Antibody substitutions against a YdhG-like protein

The target is a bacterial YdhG-like domain-containing protein: MPKTVQALLEDIRLLGEEQFQVVEAVRELVKKTIKPLSEEVKYGGILFSSGVAFGGVFAYKEHISVEFSHGAKIKDEAGFLEGTGKGRRHIKLRNLGELSAKKLAKYFPLALAAAKGGA

The starting antibody Fv, numbered sequentially along each chain: VH: EVQLVESGGDLVKPGGSLKLSCAASGFTFDDYAMSWVRQTPDKRLEWVATILANSFDKYYPDTVKGRFTISRDNAKNTLYLQMSSLKSEDTAMYYCTRTAFFGGENDDEPQYWGQGTSVTVSS VL: NIMMTQSPSSLAVSAGEKVTMNCKSSQSIKHHFDGIIPLAWYQQKPGQSPKLLIYWADDRASGVPDRFTGSGSGTDFTLTISSVQTEDLAVYYCHQFDDNGRTTFGGGTKLEIK

Predicted starting complex, target first:
């Protein structure tokens, strides 16, 4: 039986209150920047799609990872993408301030474009 | 260097119980999904269980569901497999593995294996 | 459950020959999230634990010689050894993740050197 977003958020809060607050802030930001947006719980995180899956948010013990499914295709002018894998890139967030400091809002439209096959 | 060391394998009778352990080192254990995979005497590899980094999400094949429980103690960098209601077909070498975490952080080599611990179920 | 079928079950070749072995999944295994094909190849030499050779269908793991090549898409995948060496005597397994966190292995292909 698939876990609901609410059930996952309860698990994340048990992991840490700051992890919960950062995940909620990421969700608010992606909902503001990408329309329409769909959310799906998978792999212990929340996957984001808008016609196609483009990203997700995952809580770890000491940080939050915002994943971009086709991040390797993003021209990363700001330079905040991490990762060396074949297609995925991520941005680690350790607190709320890093959403702005690492320019997270700029990456969501780029991630969607990359997922749709654009450069 | 990633190291995974399994222990706790033994000879047990059908219907018995056994708890396996896997000590992990050389990586941030808390950030990775972990799995158990077994190799039966005919050399087939069978997935047994996966636990995600959050310690809450667990997955099992139908062959062991309800009989086996995967767990982890992130403070001790240790993965566990509690086995109960053991059957002769559970006889195998049990390997601890570090599993790539879908949607999580990247690794160049997504899976590592320990050396295994032997479980024999016979009367 | 996704089934993985390997062929042939065994083969014997001379050193220096090219070897091709196949792995077929019962359905597409392309991961919806990132488009990655979560297909791996493992080598198990006698008396050893399995060792990763290829991940994501065609990426060579660190330290794996260039003679090992993974390829394929959809449901059909291939491991090729371009010039077999005597140390390549092993059983080779394919392995997949599905989108639900379940994994399955193929039955293996045993490679012998004449």
């Amino acid at each position: 039986m698939p876990k609901t977003v609410q059930a996952l958020l309860e698990d994340i809060r048990l992991l840490g209150e700051e992890q919960f607050q950062v995940v909620e802030a990421v969700r608010e930001l992606v909902k503001k920047t990408i329309k329409p947006l769909s959310e799906e719980v998978k792999y212990g995180g929340i996957l984001f799609s808008s016609g196609v899956a483009f990203g997700g948010v995952f809580a770890y013990k000491e940080h939050i990872s915002v994943e971009f499914s086709h991040g390797a295709k993003i021209k990363d002018e700001a330079g905040f993408l991490e990762g060396t894998g074949k297609g995925r890139r991520h941005i680690k967030l350790r607190n709320l301030g890093e959403l702005s400091a690492k320019k997270l809002a700029k990456y969501f439209p780029l991630a969607l474009a990359a997922a749709k096959g654009g450069a | 260097e990633v190291q995974l060391v399994e222990s706790g394998g033994d000879l047990v009778k059908p219907g018995g119980s056994l708890k396996l352990s896997c000590a992990a080192s050389g990586f941030t254990f808390d950030d990775y999904a972990m799995s158990w995979v077994r190799q039966t005497p005919d050399k087939r590899l069978e997935w047994v269980a996966t636990i995600l980094a959050n310690s809450f999400d667990k997955y099992y094949p139908d062959t062991v569901k309800g009989r086996f429980t995967i767990s982890r103690d992130n403070a001790k960098n240790t993965l566990y497999l509690q086995m109960s209601s053991l059957k002769s077909e559970d006889t195998a070498m049990y390997y601890c593995t570090r599993t790539a975490f879908f949607g999580g952080e990247n690794d160049d080599e997504p899976q590592y294996w320990g050396q295994g611990t032997s479980v024999t179920v016979s009367s | 459950n996704i089934m993985m079928t390997q062929s042939p079950s065994s083969l014997a070749v001379s050193a220096g020959e090219k070897v091709t072995m196949n792995c077929k999944s019962s359905q597409s295994i392309k991961h919806h999230f990132d488009g990655i094909i979560p297909l791996a190849w493992y080598q198990q030499k006698p008396g050893q634990s399995p060792k990763l050779l290829i991940y994501w269908a065609d990426d060579r793991a660190s330290g794996v010689p260039d003679r090992f090549t993974g390829s394929g898409s959809g449901t059909d995948f291939t491991l090729t050894i371009s010039s077999v060496q005597t140390e390549d005597l092993a059983v080779y397994y394919c392995h997949q993740f599905d989108d639900n966190g379940r994994t399955t292995f193929g039955g293996g292909t045993k490679l012998e050197i004449k």

Every structure and outcome here comes from computational prediction, and none from experiment.

We begin with heavy-chain F56Y and light-chain D99V+G101A, which together are predicted to be harmless. Heavy-chain Tyr56 only grazes target Asp11 and Leu14, where phenylalanine rested, and light-chain Val99 gives up hydrogen bonds to target Lys42 and Tyr43. Those contacts seem dispensable here. The parent sequence, our best design so far, stays unchanged.

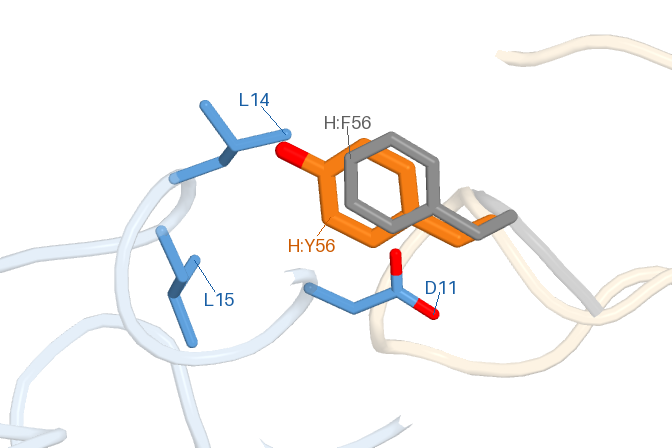
Heavy-chain F56Y near target Asp11, Leu14 and Leu15, with the old side chain gray, the new one orange and the target blue. In every panel, a dashed line is a polar contact in that particular model; the text follows the consensus of the predictions, so the two can differ.

Next come heavy-chain G104S+N106S and light-chain H32D, and predicted affinity hardly moves. All three positions start with only glancing contacts. Heavy-chain Ser104 adds a backbone hydrogen bond to target Arg88, while heavy-chain Phe101 slips off target Tyr43, perhaps an even trade. We keep the parent sequence.

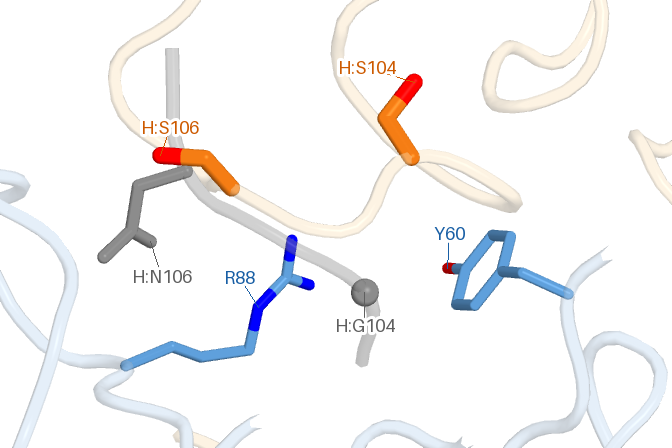
Heavy-chain G104S+N106S near target Tyr60 and Arg88, with the old binder overlaid on the new pose.

With heavy-chain D31W+G103L and light-chain G35T, predicted affinity is lower. Heavy-chain Leu103 reaches target Tyr43, Leu47 and Phe58, and light-chain Thr35 bonds to the backbone of target Ser69. But heavy-chain position 31 loosens from target Tyr60, and light-chain Asp34 stops packing against target Ser69 and Arg88. Added hydrophobic contact may not repay what it disturbs, and the set is dropped.

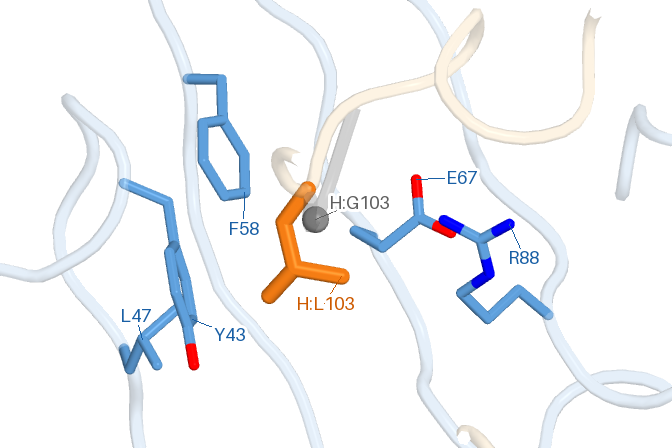
Heavy-chain G103L among target Tyr43, Leu47 and Phe58.

The fourth trial, heavy-chain F101E with light-chain D34T+G101W, is predicted to impair binding severely. Heavy-chain Glu101 loses the ring that lay against target Tyr43, and neutral light-chain Thr34 cannot keep the salt bridge to target Arg88. Heavy-chain Glu105 also loses its bridge to target Lys92. Any of these could contribute.

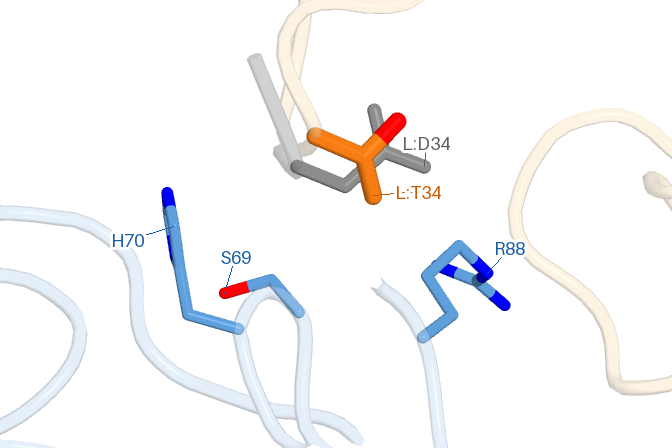
Light-chain D34T beside target Ser69, His70 and Arg88.

For heavy-chain Y59R and light-chain F33V+D59S, the predicted effect is neutral. The smaller light-chain Val33 keeps target Leu47 but lets go of Gly55, Ser69 and Arg88, and light-chain Ser59 scarcely reaches target Lys86. New hydrogen bonds from heavy-chain Asp107 to the target backbone at Lys86 and Gly87 may compensate. Nothing is carried forward.

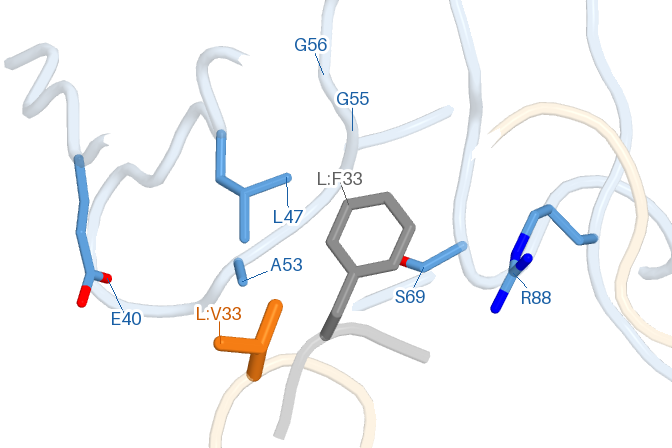
Light-chain F33V with target Leu47, Ala53, Gly55, Ser69 and Arg88.

Now take heavy-chain D57E+E105D and light-chain H31M. Predicted affinity is higher, and this becomes the parent sequence. Heavy-chain Glu57 trades a salt bridge with target Lys3 for packing, and no longer sits near the like charge of target Asp11. The shorter heavy-chain Asp105 keeps only its bridge to target Lys92, while neighboring Gly104 gains a backbone hydrogen bond to target Tyr60. Light-chain Met31 still lies against target Tyr43, without histidine's hydrogen bond. Reduced repulsion and a resettled loop are plausible causes, though we cannot separate them.

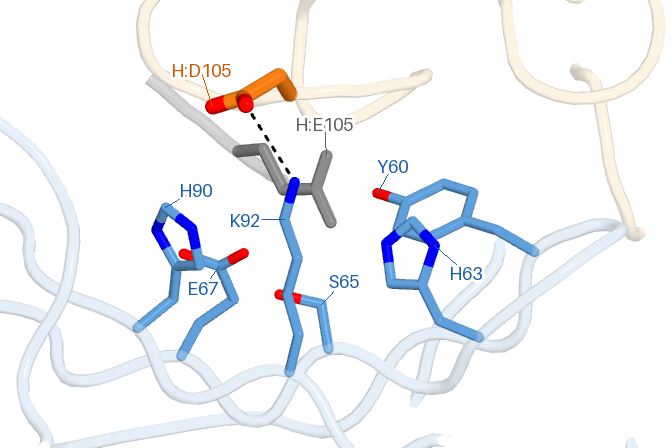
Heavy-chain E105D with target Tyr60, His63, Glu67 and Lys92.

Heavy-chain E57N+F102L with light-chain F33Y is predicted to be harmful. Heavy-chain Asn57 largely withdraws from target Lys3, although Leu102 on that chain still meets target Tyr43. Light-chain Tyr33 loses the packing on target Glu67 and the backbone hydrogen bond to Ser69 that phenylalanine had. Heavy-chain Asp31 also releases target Tyr60 and Lys61, so the cost may be spread widely.

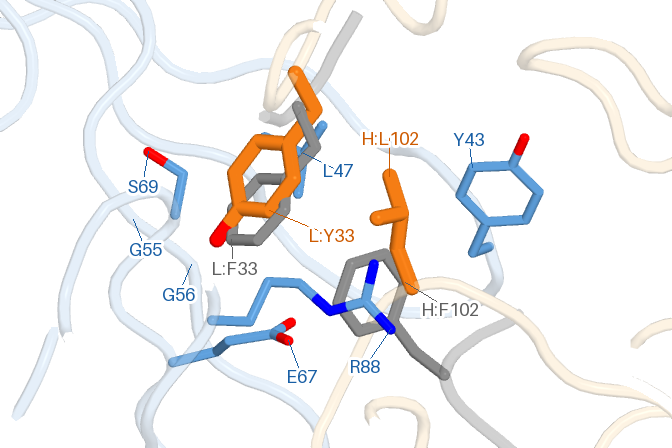
Light-chain F33Y and heavy-chain F102L near target Tyr43, Leu47, Glu67, Ser69 and Arg88.

In the eighth trial, heavy-chain N54K+E57F+G103S has a negative predicted effect. The binder's Lys54 lies against target Leu15 and Tyr60 but forfeits asparagine's hydrogen bond to the Ala59 backbone. Its Phe57 spreads across target Lys3, Val41 and Gly44, and its Ser103 changes little. With packing gained, the contacts do not clearly explain the decline.

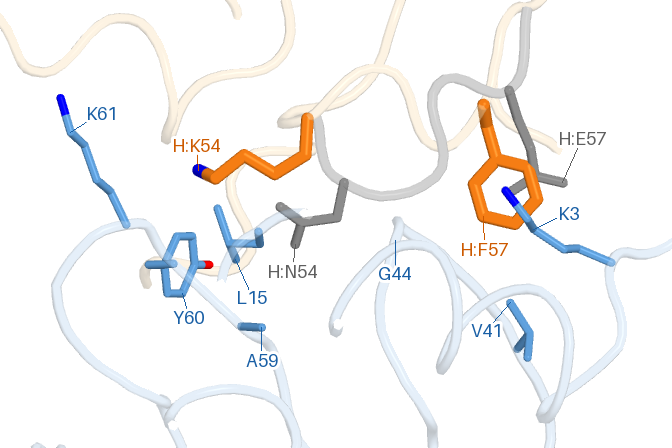
Heavy-chain N54K+E57F with target Lys3, Leu15, Val41, Ala59 and Tyr60.

Turning to heavy-chain S55F+E57D+F102S, we find predicted affinity far lower. The binder's Phe55 settles against the target helix from Leu8 to Leu15, but serine's backbone hydrogen bond to target Lys3 disappears, and the shorter Asp57 hardly reaches that lysine. Heavy-chain Ser102 has no ring to lay against target Tyr43. These losses probably outweigh the new helix contact.

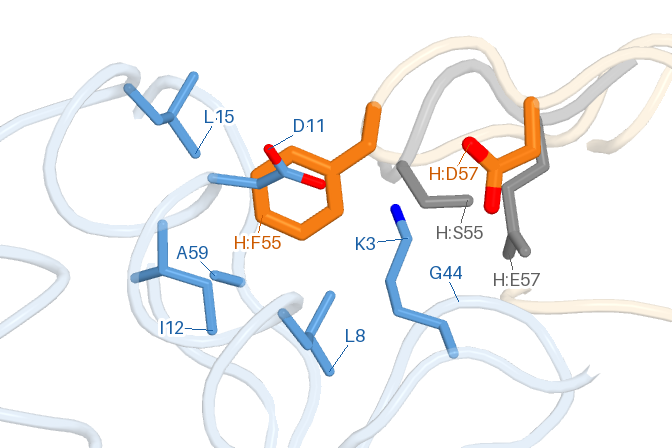
Heavy-chain S55F+E57D near target Lys3, Leu8, Ile12 and Leu15, with the old binder overlaid on the new pose.

Heavy-chain N54R+N106L and light-chain I36L leave predicted affinity about level, so the parent sequence stands. Heavy-chain Arg54 preserves the hydrogen bond to target Ala59, and Leu106 on that chain exchanges a bond to target His90 for packing on Tyr60. Light-chain position 36 shifts from target Arg88 to Lys86. These look like comparable exchanges.

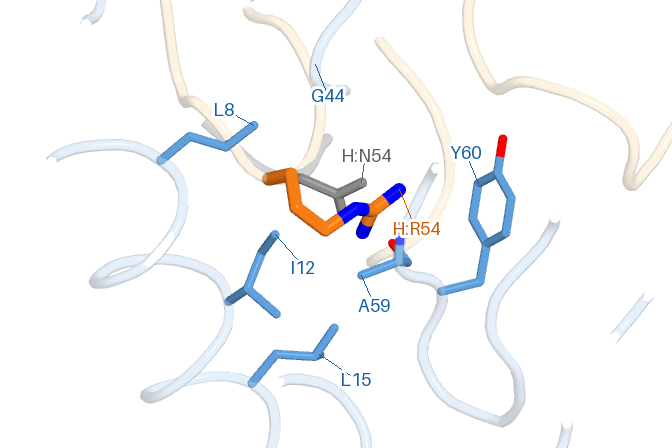
Heavy-chain N54R near target Leu15, Ala59 and Tyr60.

The next trial, heavy-chain S55R+F101D+G104Y, is predicted to impair binding. The binder's Tyr104 adds packing on target Tyr60, but its Arg55 leaves target Lys3, its Asp101 only brushes target Tyr43, and its Asp105 loses the bridge to target Lys92. As in the fourth trial, an acid at heavy-chain 101 accompanies the loss of that bridge, and either could matter.

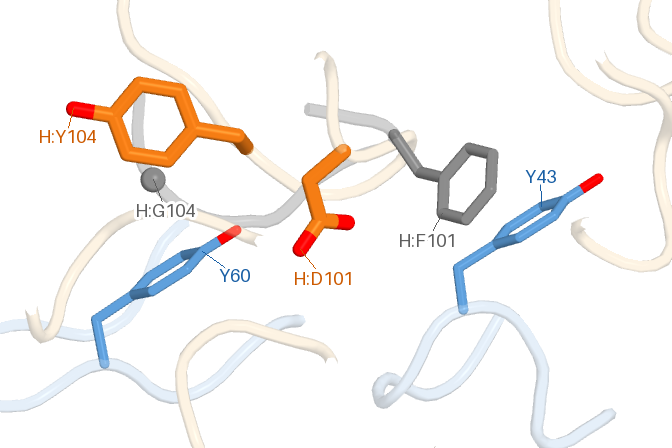
Heavy-chain F101D+G104Y beside target Tyr43 and Tyr60.

For heavy-chain D31Y+N54Y and light-chain D99Q, the predicted effect is strongly negative. The original residues make hydrogen bonds to target Lys61, Ala59 and Tyr43, respectively. Larger side chains might not fit these polar contacts, but the variant cannot be placed reliably on the target, so we have no new contacts to interpret.

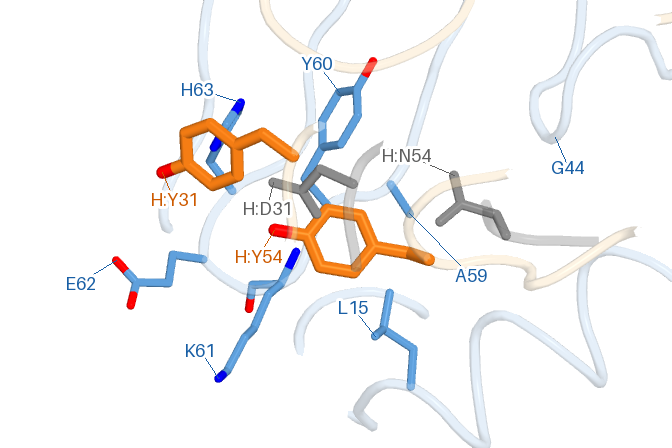
Heavy-chain D31Y+N54Y with target Ala59, Tyr60 and Lys61.

Heavy-chain L52V+N54M+G103P is predicted to improve binding, and all three enter the parent sequence. The binder's Val52 keeps leucine's contact with target Tyr43. Its Met54 swaps the hydrogen bond to target Ala59 for packing against Leu15, Tyr60 and Lys61, which suits a flexible, nonpolar side chain. Its Pro103 meets target Tyr43 and Arg88 where glycine offered little, and may stiffen the loop. Heavy-chain Glu57 now also bonds to the target backbone at Tyr43 and Gly44. The credit belongs to the set.

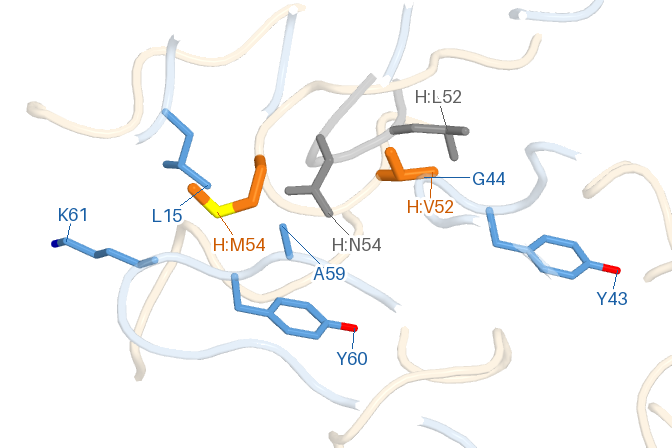
Heavy-chain L52V+N54M with target Leu15, Tyr43, Tyr60 and Lys61.

With heavy-chain D30I+E57K and light-chain F33D, predicted affinity is much lower. Heavy-chain Ile30 still touches target Lys61, but reversing the charge at position 57 removes those new backbone bonds. Light-chain Asp33 abandons the surface formed by target Leu47, Gly55, Ser69 and Arg88. A small acid probably suits this patch poorly, with target Glu67 nearby.

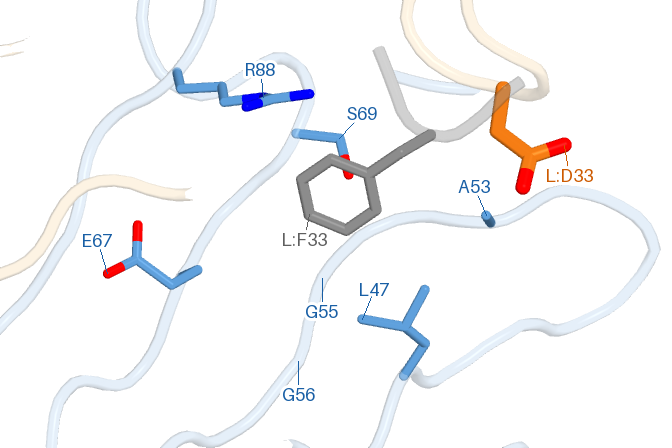
Light-chain F33D among target Leu47, Gly55, Glu67, Ser69 and Arg88.

Then we have heavy-chain D31R+A100G and light-chain F33Y, which are predicted to be helpful and are carried forward. This time light-chain Tyr33 keeps phenylalanine's contacts and adds packing and a hydrogen bond with target Glu67. That bond was absent in the seventh trial, so the value of tyrosine may depend on its companions. Heavy-chain Arg31 keeps target Tyr60, loses the bond to Lys61 and reaches His63, despite the like charge of nearby Lys92. Heavy-chain position 100 makes no lasting contact either way.

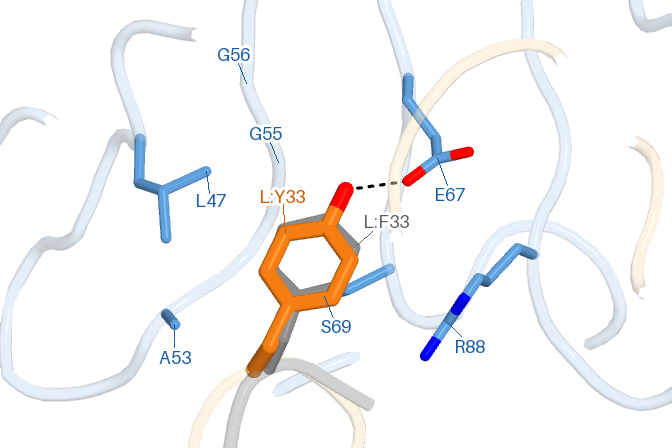
Light-chain F33Y among target Leu47, Gly55, Glu67, Ser69 and Arg88.

Heavy-chain Y59D+P103S with light-chain F97V is predicted to be harmless, and the parent sequence stays. All three positions lose contact with target Tyr43. However, light-chain Tyr33 picks up that ring, and heavy-chain Ser103 forms a hydrogen bond to target Tyr60. Proline therefore does not appear essential.

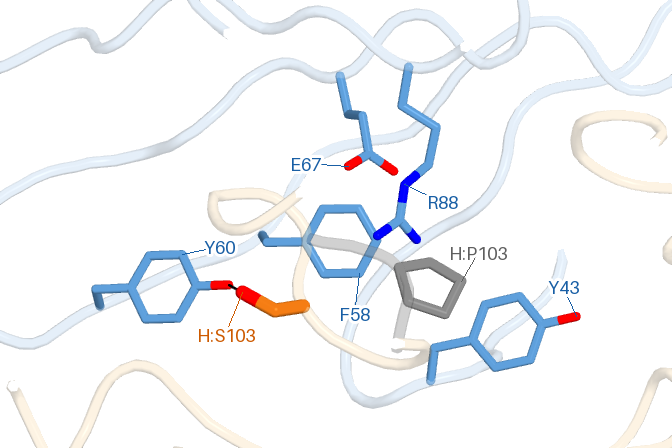
Heavy-chain P103S near target Tyr43, Tyr60 and Arg88.

The best design overall comes from the fifteenth trial, with predicted affinity far above the start. It carries heavy-chain D31R+L52V+N54M+D57E+A100G+G103P+E105D and light-chain H31M+F33Y.

Its sequence is: VH: EVQLVESGGDLVKPGGSLKLSCAASGFTFDRYAMSWVRQTPDKRLEWVATIVAMSFEKYYPDTVKGRFTISRDNAKNTLYLQMSSLKSEDTAMYYCTRTGFFPGDNDDEPQYWGQGTSVTVSS VL: NIMMTQSPSSLAVSAGEKVTMNCKSSQSIKMHYDGIIPLAWYQQKPGQSPKLLIYWADDRASGVPDRFTGSGSGTDFTLTISSVQTEDLAVYYCHQFDDNGRTTFGGGTKLEIK

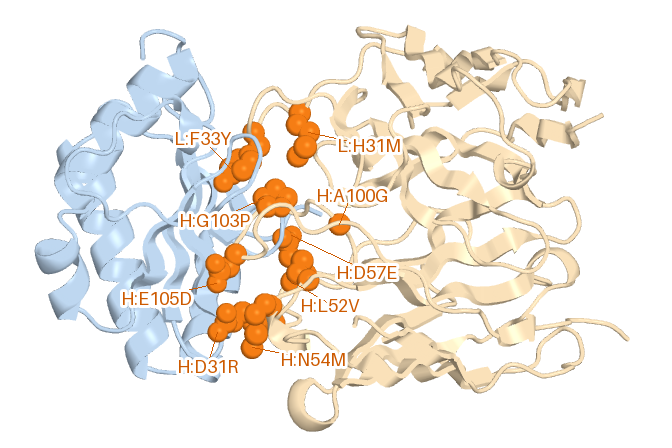
The whole final complex, with the target pale blue, the binder pale orange and the substituted side chains as orange spheres.

So what does this target want? Because substitutions come in groups, each preference is an inference. The predictions favor nonpolar packing around target Tyr43, from heavy-chain Val52, Phe102 and Pro103, and a flexible hydrophobic residue at heavy-chain 54 between target Leu15 and Tyr60. They favor an aromatic ring at light-chain 33, especially a tyrosine able to reach target Glu67, although valine is tolerated in one combination. They also favor well-placed acids: heavy-chain Glu57 at the target's Tyr43 and Gly44 backbone, heavy-chain Asp105 by target Tyr60 and His63, light-chain Asp34 at target Arg88, and light-chain Asp58 at target Lys86.

The predictions argue against acids at heavy-chain 101 or light-chain 33, large aromatics at heavy-chain 31, and replacing heavy-chain Ser55, Glu57 or Phe102. Extra bulk often adds contacts here while predicted affinity falls, so judge each substitution by what its neighbors lose as well as by what it gains.